Side-chain replacements in a minibinder against a tetratricopeptide repeat protein

The starting design was an 88-residue minibinder that laid two helices against its target, a tetratricopeptide repeat protein from Microcoleaceae (possibly a single domain of it). All structures and binding effects here were model predictions, and experiments might show otherwise.

Target sequence: MNSERQQAYLNLINQLLNSPSGEEAEVLKTHPELLDDGLVVAMLEEADNLREQGKLNNANRLKDFARLLGKVDGDFLAGITLKAEANRLLKQGIQHHKLSQFREALQSWEQALTIYREIGYRQGEANSLGSLGIAYQSLGQFQKAIEFYEQSLEI

Starting binder sequence: EDEEEDDEDEDSPEKRAQMKKMIYLLRRMIAKNFALLAEALQSSLDDDDPDGDDEDESLDFDLESLLERNAEFLKMIKKYERELEAAA

Predicted starting complex, target first:
């Protein structure tokens, strides 16, 4: 068990407990790399710790979070994580392109496109296709750039 | 498999047609991005809650990324227009 990862779970749990009711989704979106079954386990373990400390309100609230997350199927949790990763890859490609690292931009935007298609996020798909057009144009592959611009415009 | 080493003709009809098609597509990409921007701004105004703060009404997508793409599209259009003019 990685102690750094366990500490990251606990930090996120504390953020959730300090957040106003109804804003938990925004907190979860800030740490998409932590949204896995390990988080649910960590929440239940921390709830038990809080119960032993007499902090029953926080313990019950955390159990409710874990139960709510447990009712959300794995596809929903994976979708949140994948969307955040694709968004990061889109921004990463922009940085590569600004540095004239066109092949690296291409790789980042191809990965973003694959993820956006997998999760069905049409706006992200269109943005990635437009960015791929830019990358291929920068690499001198003009016919391929045209094809990606056309695909983006069809969405 | 190899390019044919035909650097011969920047003025070929096929190359000019490709540049004109690229300009057309790039203009459409710019227009689409402005329509997306306008739609996002209208949605922000429609969702404006007098009780809420504007930090809750984040534009859901990368506005900066959209503007960066449009800036790149515009730069490319100007490059192609110069090449078409220079070949005349």
């Amino acid at each position: 068990m990685n102690s750094e990862r366990q500490q990251a779970y606990l930090n996120l749990i504390n953020q959730l407990l300090n957040s106003p009711s109804g804003e938990e989704a925004e907190v979860l979106k800030t740490h998409p790399e932590l949204l896995d079954d390990g988080l649910v386990v960590a929440m239940l373990e921390e709830a038990d710790n809080l119960r032993e400390q007499g902090k029953l309100n926080n313990a019950n609230r955390l159990k409710d979070f874990a139960r709510l997350l447990g009712k959300v199927d794995g596809d929903f949790l994976a979708g949140i994580t994948l969307k955040a990763e694709a968004n990061r890859l889109l921004k990463q490609g922009i940085q590569h392109h600004k540095l004239s690292q066109f092949r690296e931009a291409l790789q980042s935007w191809e990965q973003a496109l694959t993820i956006y298609r997998e999760i069905g996020y049409r706006q992200g798909e269109a943005n990635s296709l437009g960015s791929l057009g830019i990358a291929y144009q920068s690499l001198g592959q003009f016919q391929k750039a045209i094809e990606f611009y056309e695909q983006s415009l069809e969405i | 498999e190899d390019e044919e080493e035909d650097d011969e003709d920047e003025d070929s009809p096929e190359k000019r047609a490709q540049m004109k098609k690229m300009i057309y597509l790039l203009r459409r990409m710019i227009a689409k991005n402005f329509a997306l921007l306008a739609e996002a701004l209208q949605s922000s105004l429609d969702d404006d809650d007098p009780d809420g703060d504007d930090e809750d009404e984040s534009l859901d997508f990368d506005l900066e990324s959209l503007l960066e793409r449009n800036a790149e599209f515009l730069k490319m259009i100007k490059k192609y227009e110069r090449e078409l003019e220079a070949a005349a």

On the binder's first helix, Met22, Leu25, Leu26 and Met29 covered a patch formed largely by target Phe142, Ile146, Tyr149 and Leu153. The second helix ran past target Lys91, Asn127, Ile134 and Gln137. Each mutant was built from, and compared with, the best design so far, called the reference.

(1) Arg69→Gln shortened a second-helix residue that hydrogen-bonded to target Asn127. The replacement appeared inconsequential for predicted binding and was not kept. Glutamine bonded to target Asn127 and Ser131 and touched Ile134, suggesting that a neutral polar group could substitute for the charge.

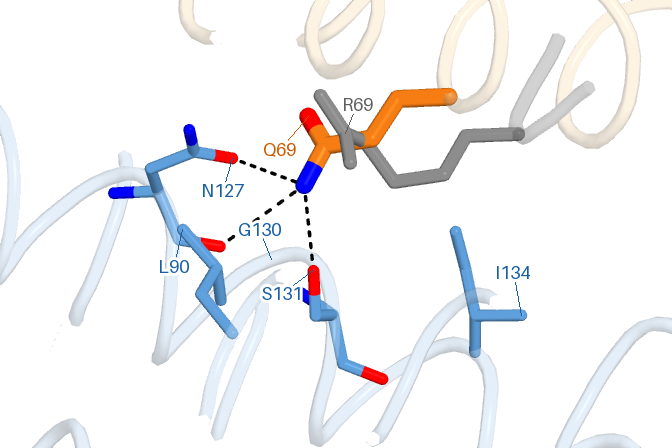
Arg69→Gln near target Asn127, Ser131 and Ile134, with the old side chain gray, the new one orange and target residues blue. Each close-up shows one of several predicted models, with close polar atoms joined by dashes; some don't hold up in repeat predictions, and the text doesn't count them.

(2) Leu25→Glu changed a first-helix residue lying against target Ile146, Tyr149 and Glu150. This mutant was predicted to bind far more loosely and was discarded. No reliable pose emerged; a carboxylate probably suited neither the nonpolar patch nor the neighboring target glutamate.

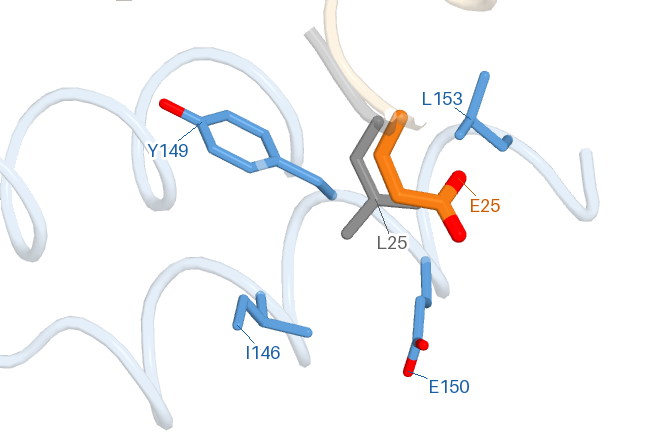
Leu25→Glu, overlaid on the reference pose, with target Ile146, Tyr149 and Glu150.

(3) Phe73→Glu replaced a second-helix ring that touched target Ile134 and Tyr149. The binder underperformed the reference in the predictions and was dropped. Its placement was uncertain, plausibly because a charge had replaced hydrophobic cover.

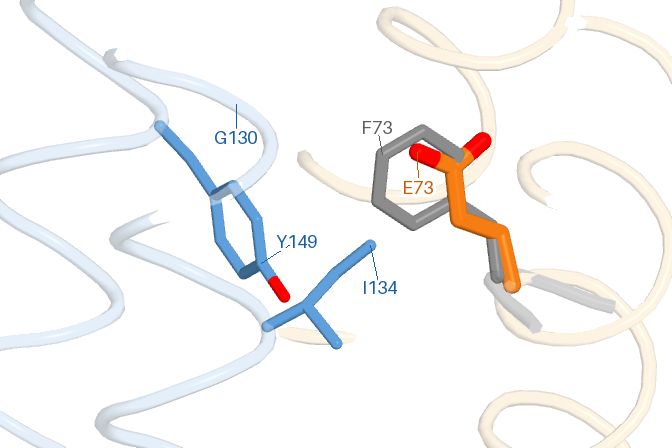
Phe73→Glu, overlaid on the reference pose, with target Ile134 and Tyr149.

(4) Leu26→Phe/Arg69→Glu altered residues contacting target Tyr149 and Asn127, respectively. The pair appeared highly detrimental to modelled binding and was rejected. The complex could not be modelled reliably. Crowding by the ring or the charge reversal could have been responsible.

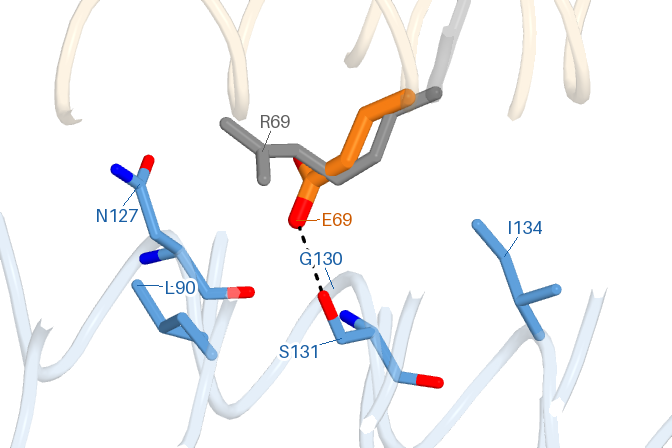
Arg69→Glu with target Asn127, Ser131 and Ile134.

(5) Leu26→Gln/Lys32→Met changed the leucine on target Tyr149 and a first-helix lysine bonded to the backbone of target Ser152. Predicted binding was much looser, and the reference stood. No dependable pose was found. Glutamine added polarity at a nonpolar contact, and methionine could not donate lysine's hydrogen bond; either may have mattered.

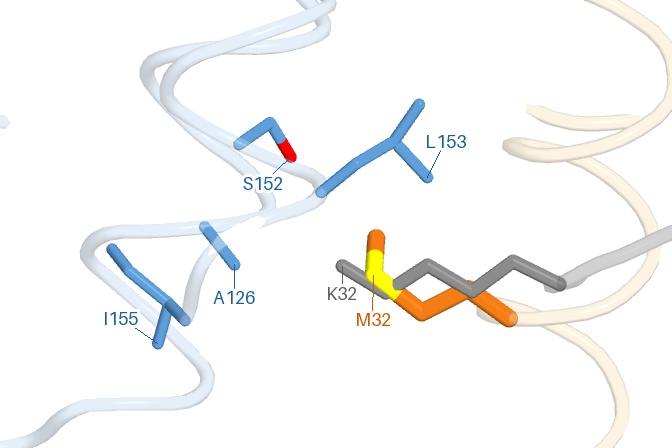
Lys32→Met with target Ser152 and Leu153.

(6) Asp60→Glu/Glu64→Arg involved second-helix residues, the former grazing target Tyr121 and the latter lacking a stable partner. The mutant fell below the reference in computed binding and was set aside. Neither new residue held a contact, while binder Arg69 switched its hydrogen bond from target Asn127 to Ser131 and binder Glu72 left target His97. These changes did not clearly explain the loss.

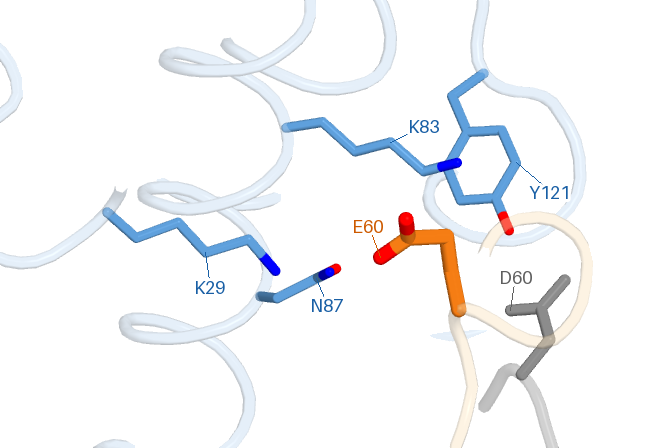
Asp60→Glu with target Lys83, Asn87 and Tyr121.

(7) Leu26→Phe/Glu68→Asn changed the leucine on target Tyr149 and a second-helix glutamate salt-bridged to target Lys98. The pair appeared very damaging to predicted binding and was not kept. No trustworthy pose resulted. Both Phe26 mutants had fared badly, hinting at excess bulk, although that replacement was never tested alone.

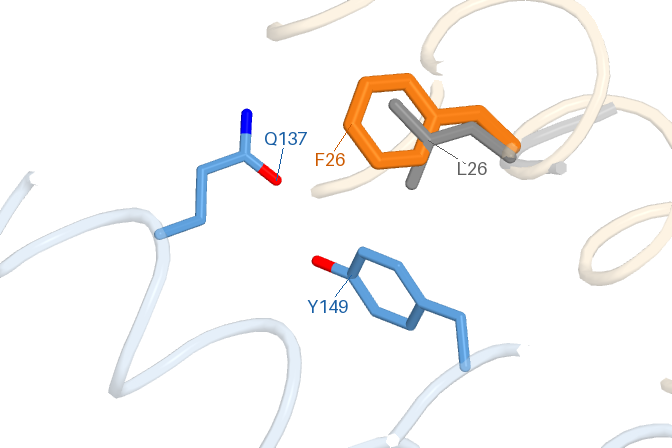
Leu26→Phe with target Gln137 and Tyr149.

(8) Lys32→Glu/Arg69→Met replaced the hydrogen-bond donors to target Ser152 and Asn127. This binder was expected to hold the target far more loosely and was discarded. It could not be placed with confidence. Losing both donors, or adding net negative charge to an already acidic binder, may have contributed.

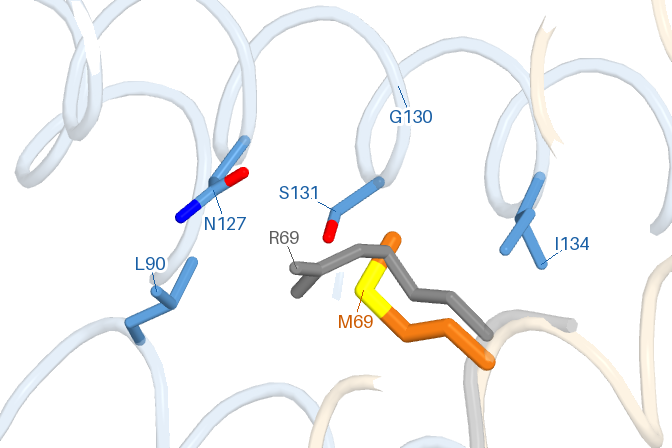
Arg69→Met, overlaid on the reference pose, with target Asn127 and Ser131.

(9) Leu36→Lys changed a first-helix residue resting on target Gln123. The mutant was computed to underperform the reference and was dropped. Lysine formed a hydrogen bond to target Asn127, which perhaps did not repay the lost packing and the cost of desolvating a charge.

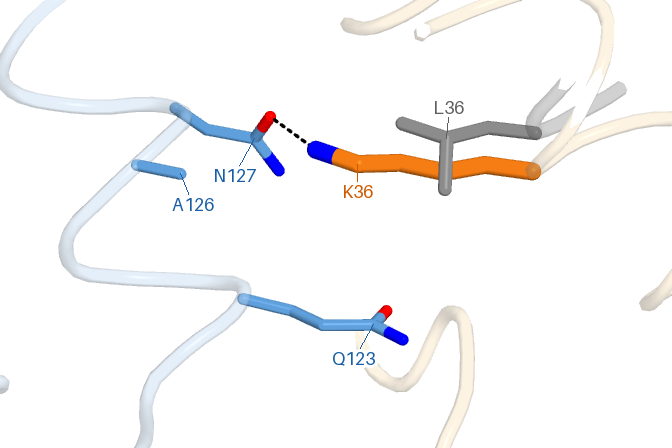
Leu36→Lys with target Gln123 and Asn127.

(10) Asp62→Trp/Arg69→Leu replaced second-helix residues that made a salt bridge to target Lys91 and a hydrogen bond to target Asn127. The pair appeared detrimental to predicted binding and was rejected. In a shifted pose, Trp62 met target Leu90, Tyr121 and Asn127, and Leu69 met target Ile94. Binder Met29 and Glu72 lost contact with target Tyr149 and Ile134, respectively, so the new packing may have come at the expense of the old.

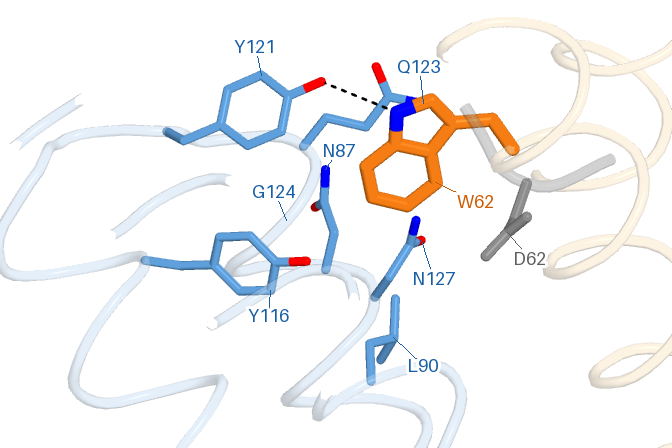
Asp62→Trp with target Leu90, Tyr121 and Asn127.

(11) Leu26→Lys changed only the leucine against target Tyr149. Modelled binding was far looser, leaving the reference unchanged. No reliable complex was obtained, consistent with a site that tolerated a buried charge poorly.

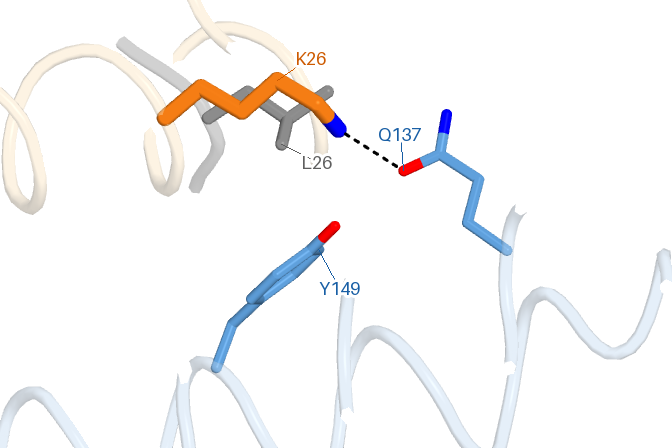
Leu26→Lys with target Gln137 and Tyr149.

(12) Glu72→Thr/Tyr80→Asp shortened two second-helix residues, the first touching target His97 and Ile134, the second packed against and bonded to target Gln137. The binder outperformed the reference in the predictions and took its place. Thr72 retained target Ile134, and Asp80 kept the hydrogen bond. Binder Lys15 and Leu25 gained target Phe142 and Leu153, although binder Phe73 left target Tyr149. Smaller side chains may have let the helices settle, but neither replacement could be credited alone.

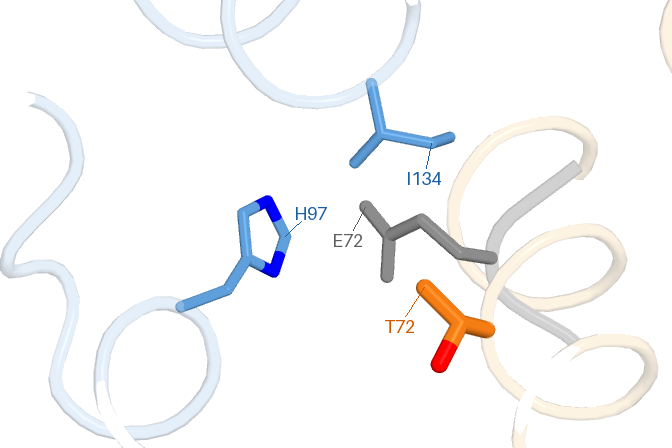
Glu72→Thr with target His97 and Ile134.

(13) Met22→Leu changed a first-helix residue nestled among target Gln137, Phe142, Ile146 and Tyr149. It appeared beneficial to computed binding and was carried forward. Leucine kept these partners, while binder Lys32 gained target Leu153 and binder Leu25 lost it. The less flexible side chain possibly filled the site at a lower entropic cost.

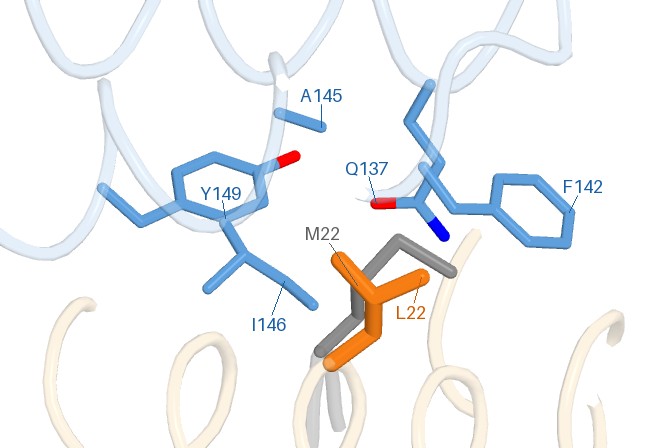
Met22→Leu with target Gln137, Phe142, Ile146 and Tyr149.

(14) Leu26→Ile/Ser65→Leu altered the leucine on target Tyr149 and a second-helix serine that only brushed target Lys91 and Ile94. The mutant was predicted to bind more tightly and became the reference. Ile26 stayed on target Tyr149, which binder Phe73 rejoined, and Leu65 reached target Leu90 and Asn127. Binder Arg69 moved from target Asn127 to Ile94. Isoleucine probably preserved an aliphatic fit while Leu65 extended the packing, although their effects were not separated.

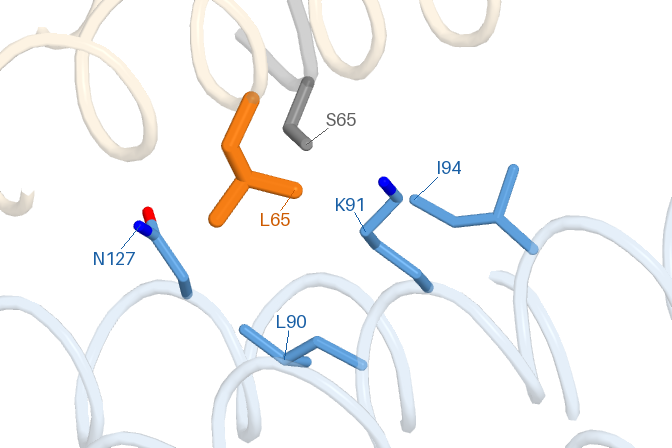
Ser65→Leu with target Leu90, Ile94 and Asn127.

(15) Asp53→Pro changed a loop residue with no lasting target contact. In the predictions the binder performed like the reference, which was retained. Proline also found no steady partner, so this position probably lay outside the interface.

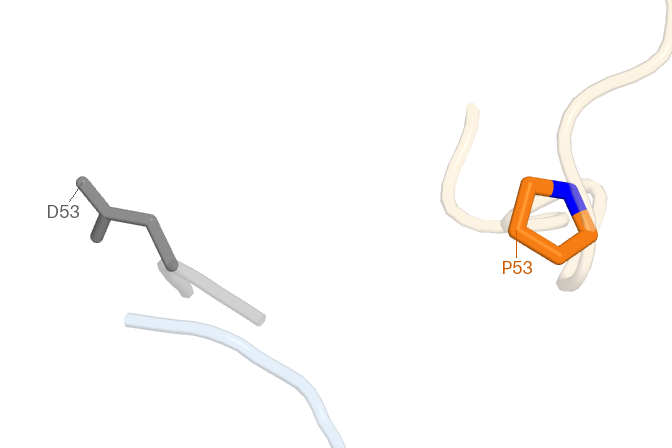
Asp53→Pro, with the reference binder overlaid on the new pose and no target residue near enough to draw.

(16) Leu65→Arg/Asp80→Asn changed the leucine on target Leu90 and Asn127 and the aspartate bonded to target Gln137. The pair appeared strongly detrimental to predicted binding and was discarded. The pose shifted, both new residues made only glancing contact, and binder Phe61, Asp62 and Glu68 lost interactions with target Asn87, Tyr121 and Ile94, respectively. The second helix had probably lost support at two separate points.

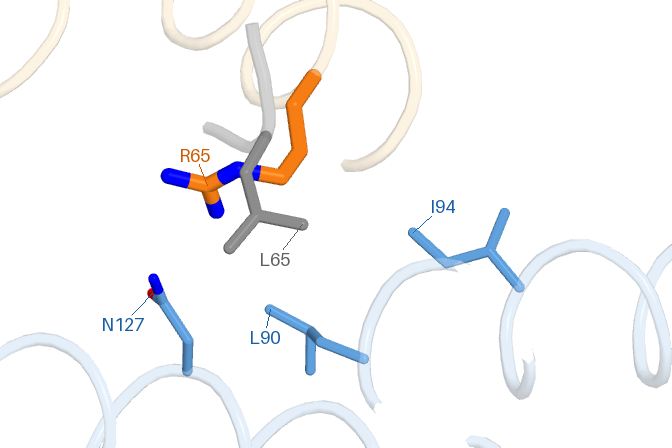
Leu65→Arg with target Leu90, Ile94 and Asn127.

(17) Leu22→Lys replaced the residue surrounded by target Gln137, Phe142, Ala145, Ile146 and Tyr149. The mutant was computed to bind far more loosely and was dropped. No credible pose emerged, presumably because this largely nonpolar pocket could not compensate for burying a charge.

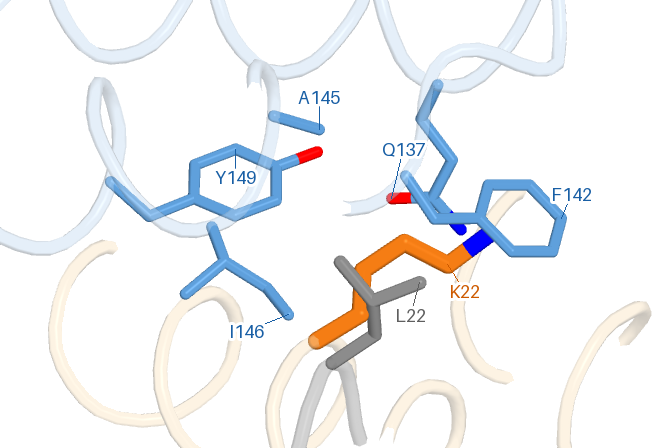
Leu22→Lys, overlaid on the reference pose, with target Phe142, Ala145, Ile146 and Tyr149.

(18) Leu36→Ile/Met76→Leu changed a leucine that by then had no stable contact and a second-helix methionine on target Ile134 and Gln137. Predicted performance roughly matched the reference, and the pair was not adopted. Ile36 grazed target Gln123, and Leu76 kept only target Ile134, suggesting that nonpolar cover there sufficed.

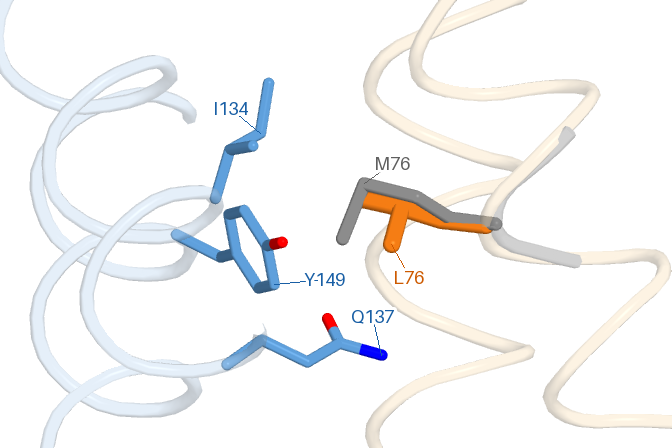
Met76→Leu with target Ile134 and Gln137.

The best design overall was mutant 14, carrying Met22→Leu/Leu26→Ile/Ser65→Leu/Glu72→Thr/Tyr80→Asp. It was predicted to bind far better than the starting design, with a confidently modelled interface.

Final binder sequence: EDEEEDDEDEDSPEKRAQMKKLIYLIRRMIAKNFALLAEALQSSLDDDDPDGDDEDESLDFDLELLLERNATFLKMIKKDERELEAAA

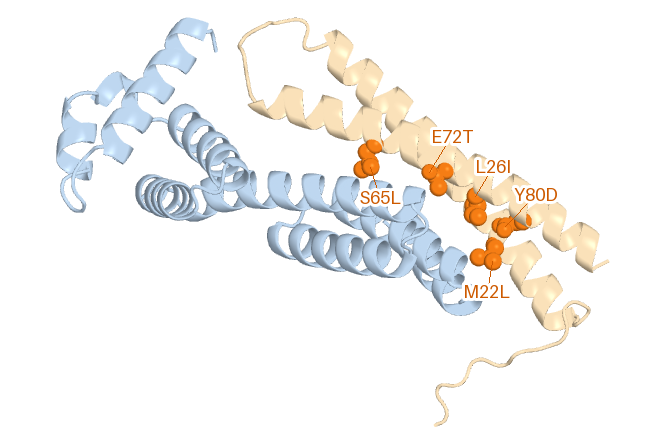
The final complex, with the target pale blue, the binder pale orange and side chains differing from the start as orange spheres.

The predictions favored a hydrophobic first-helix face against target Phe142, Ile146 and Tyr149, with leucine at binder positions 22 and 25 and a similarly sized aliphatic residue at 26. Around this core, binder Lys21 paired with target Glu150, binder Met29 covered target Leu153, and binder Lys32 bonded to the backbone of target Ser152.

On the second helix, they favored Phe73 against target Ile134 and Tyr149. Paired replacements also supported leucine at 65 against target Leu90, a small residue at 72, methionine or leucine at 76, and aspartate at 80 bonding to target Gln137. Binder position 69 accepted arginine or glutamine, both hydrogen-bond donors.

The predictions argued most clearly against charges at binder positions 22, 25, 26 and 73, and also against lysine at 36. Aromatic bulk at 26, loss of Lys32 and arginine at 65 looked unfavorable, but were seen only alongside other replacements.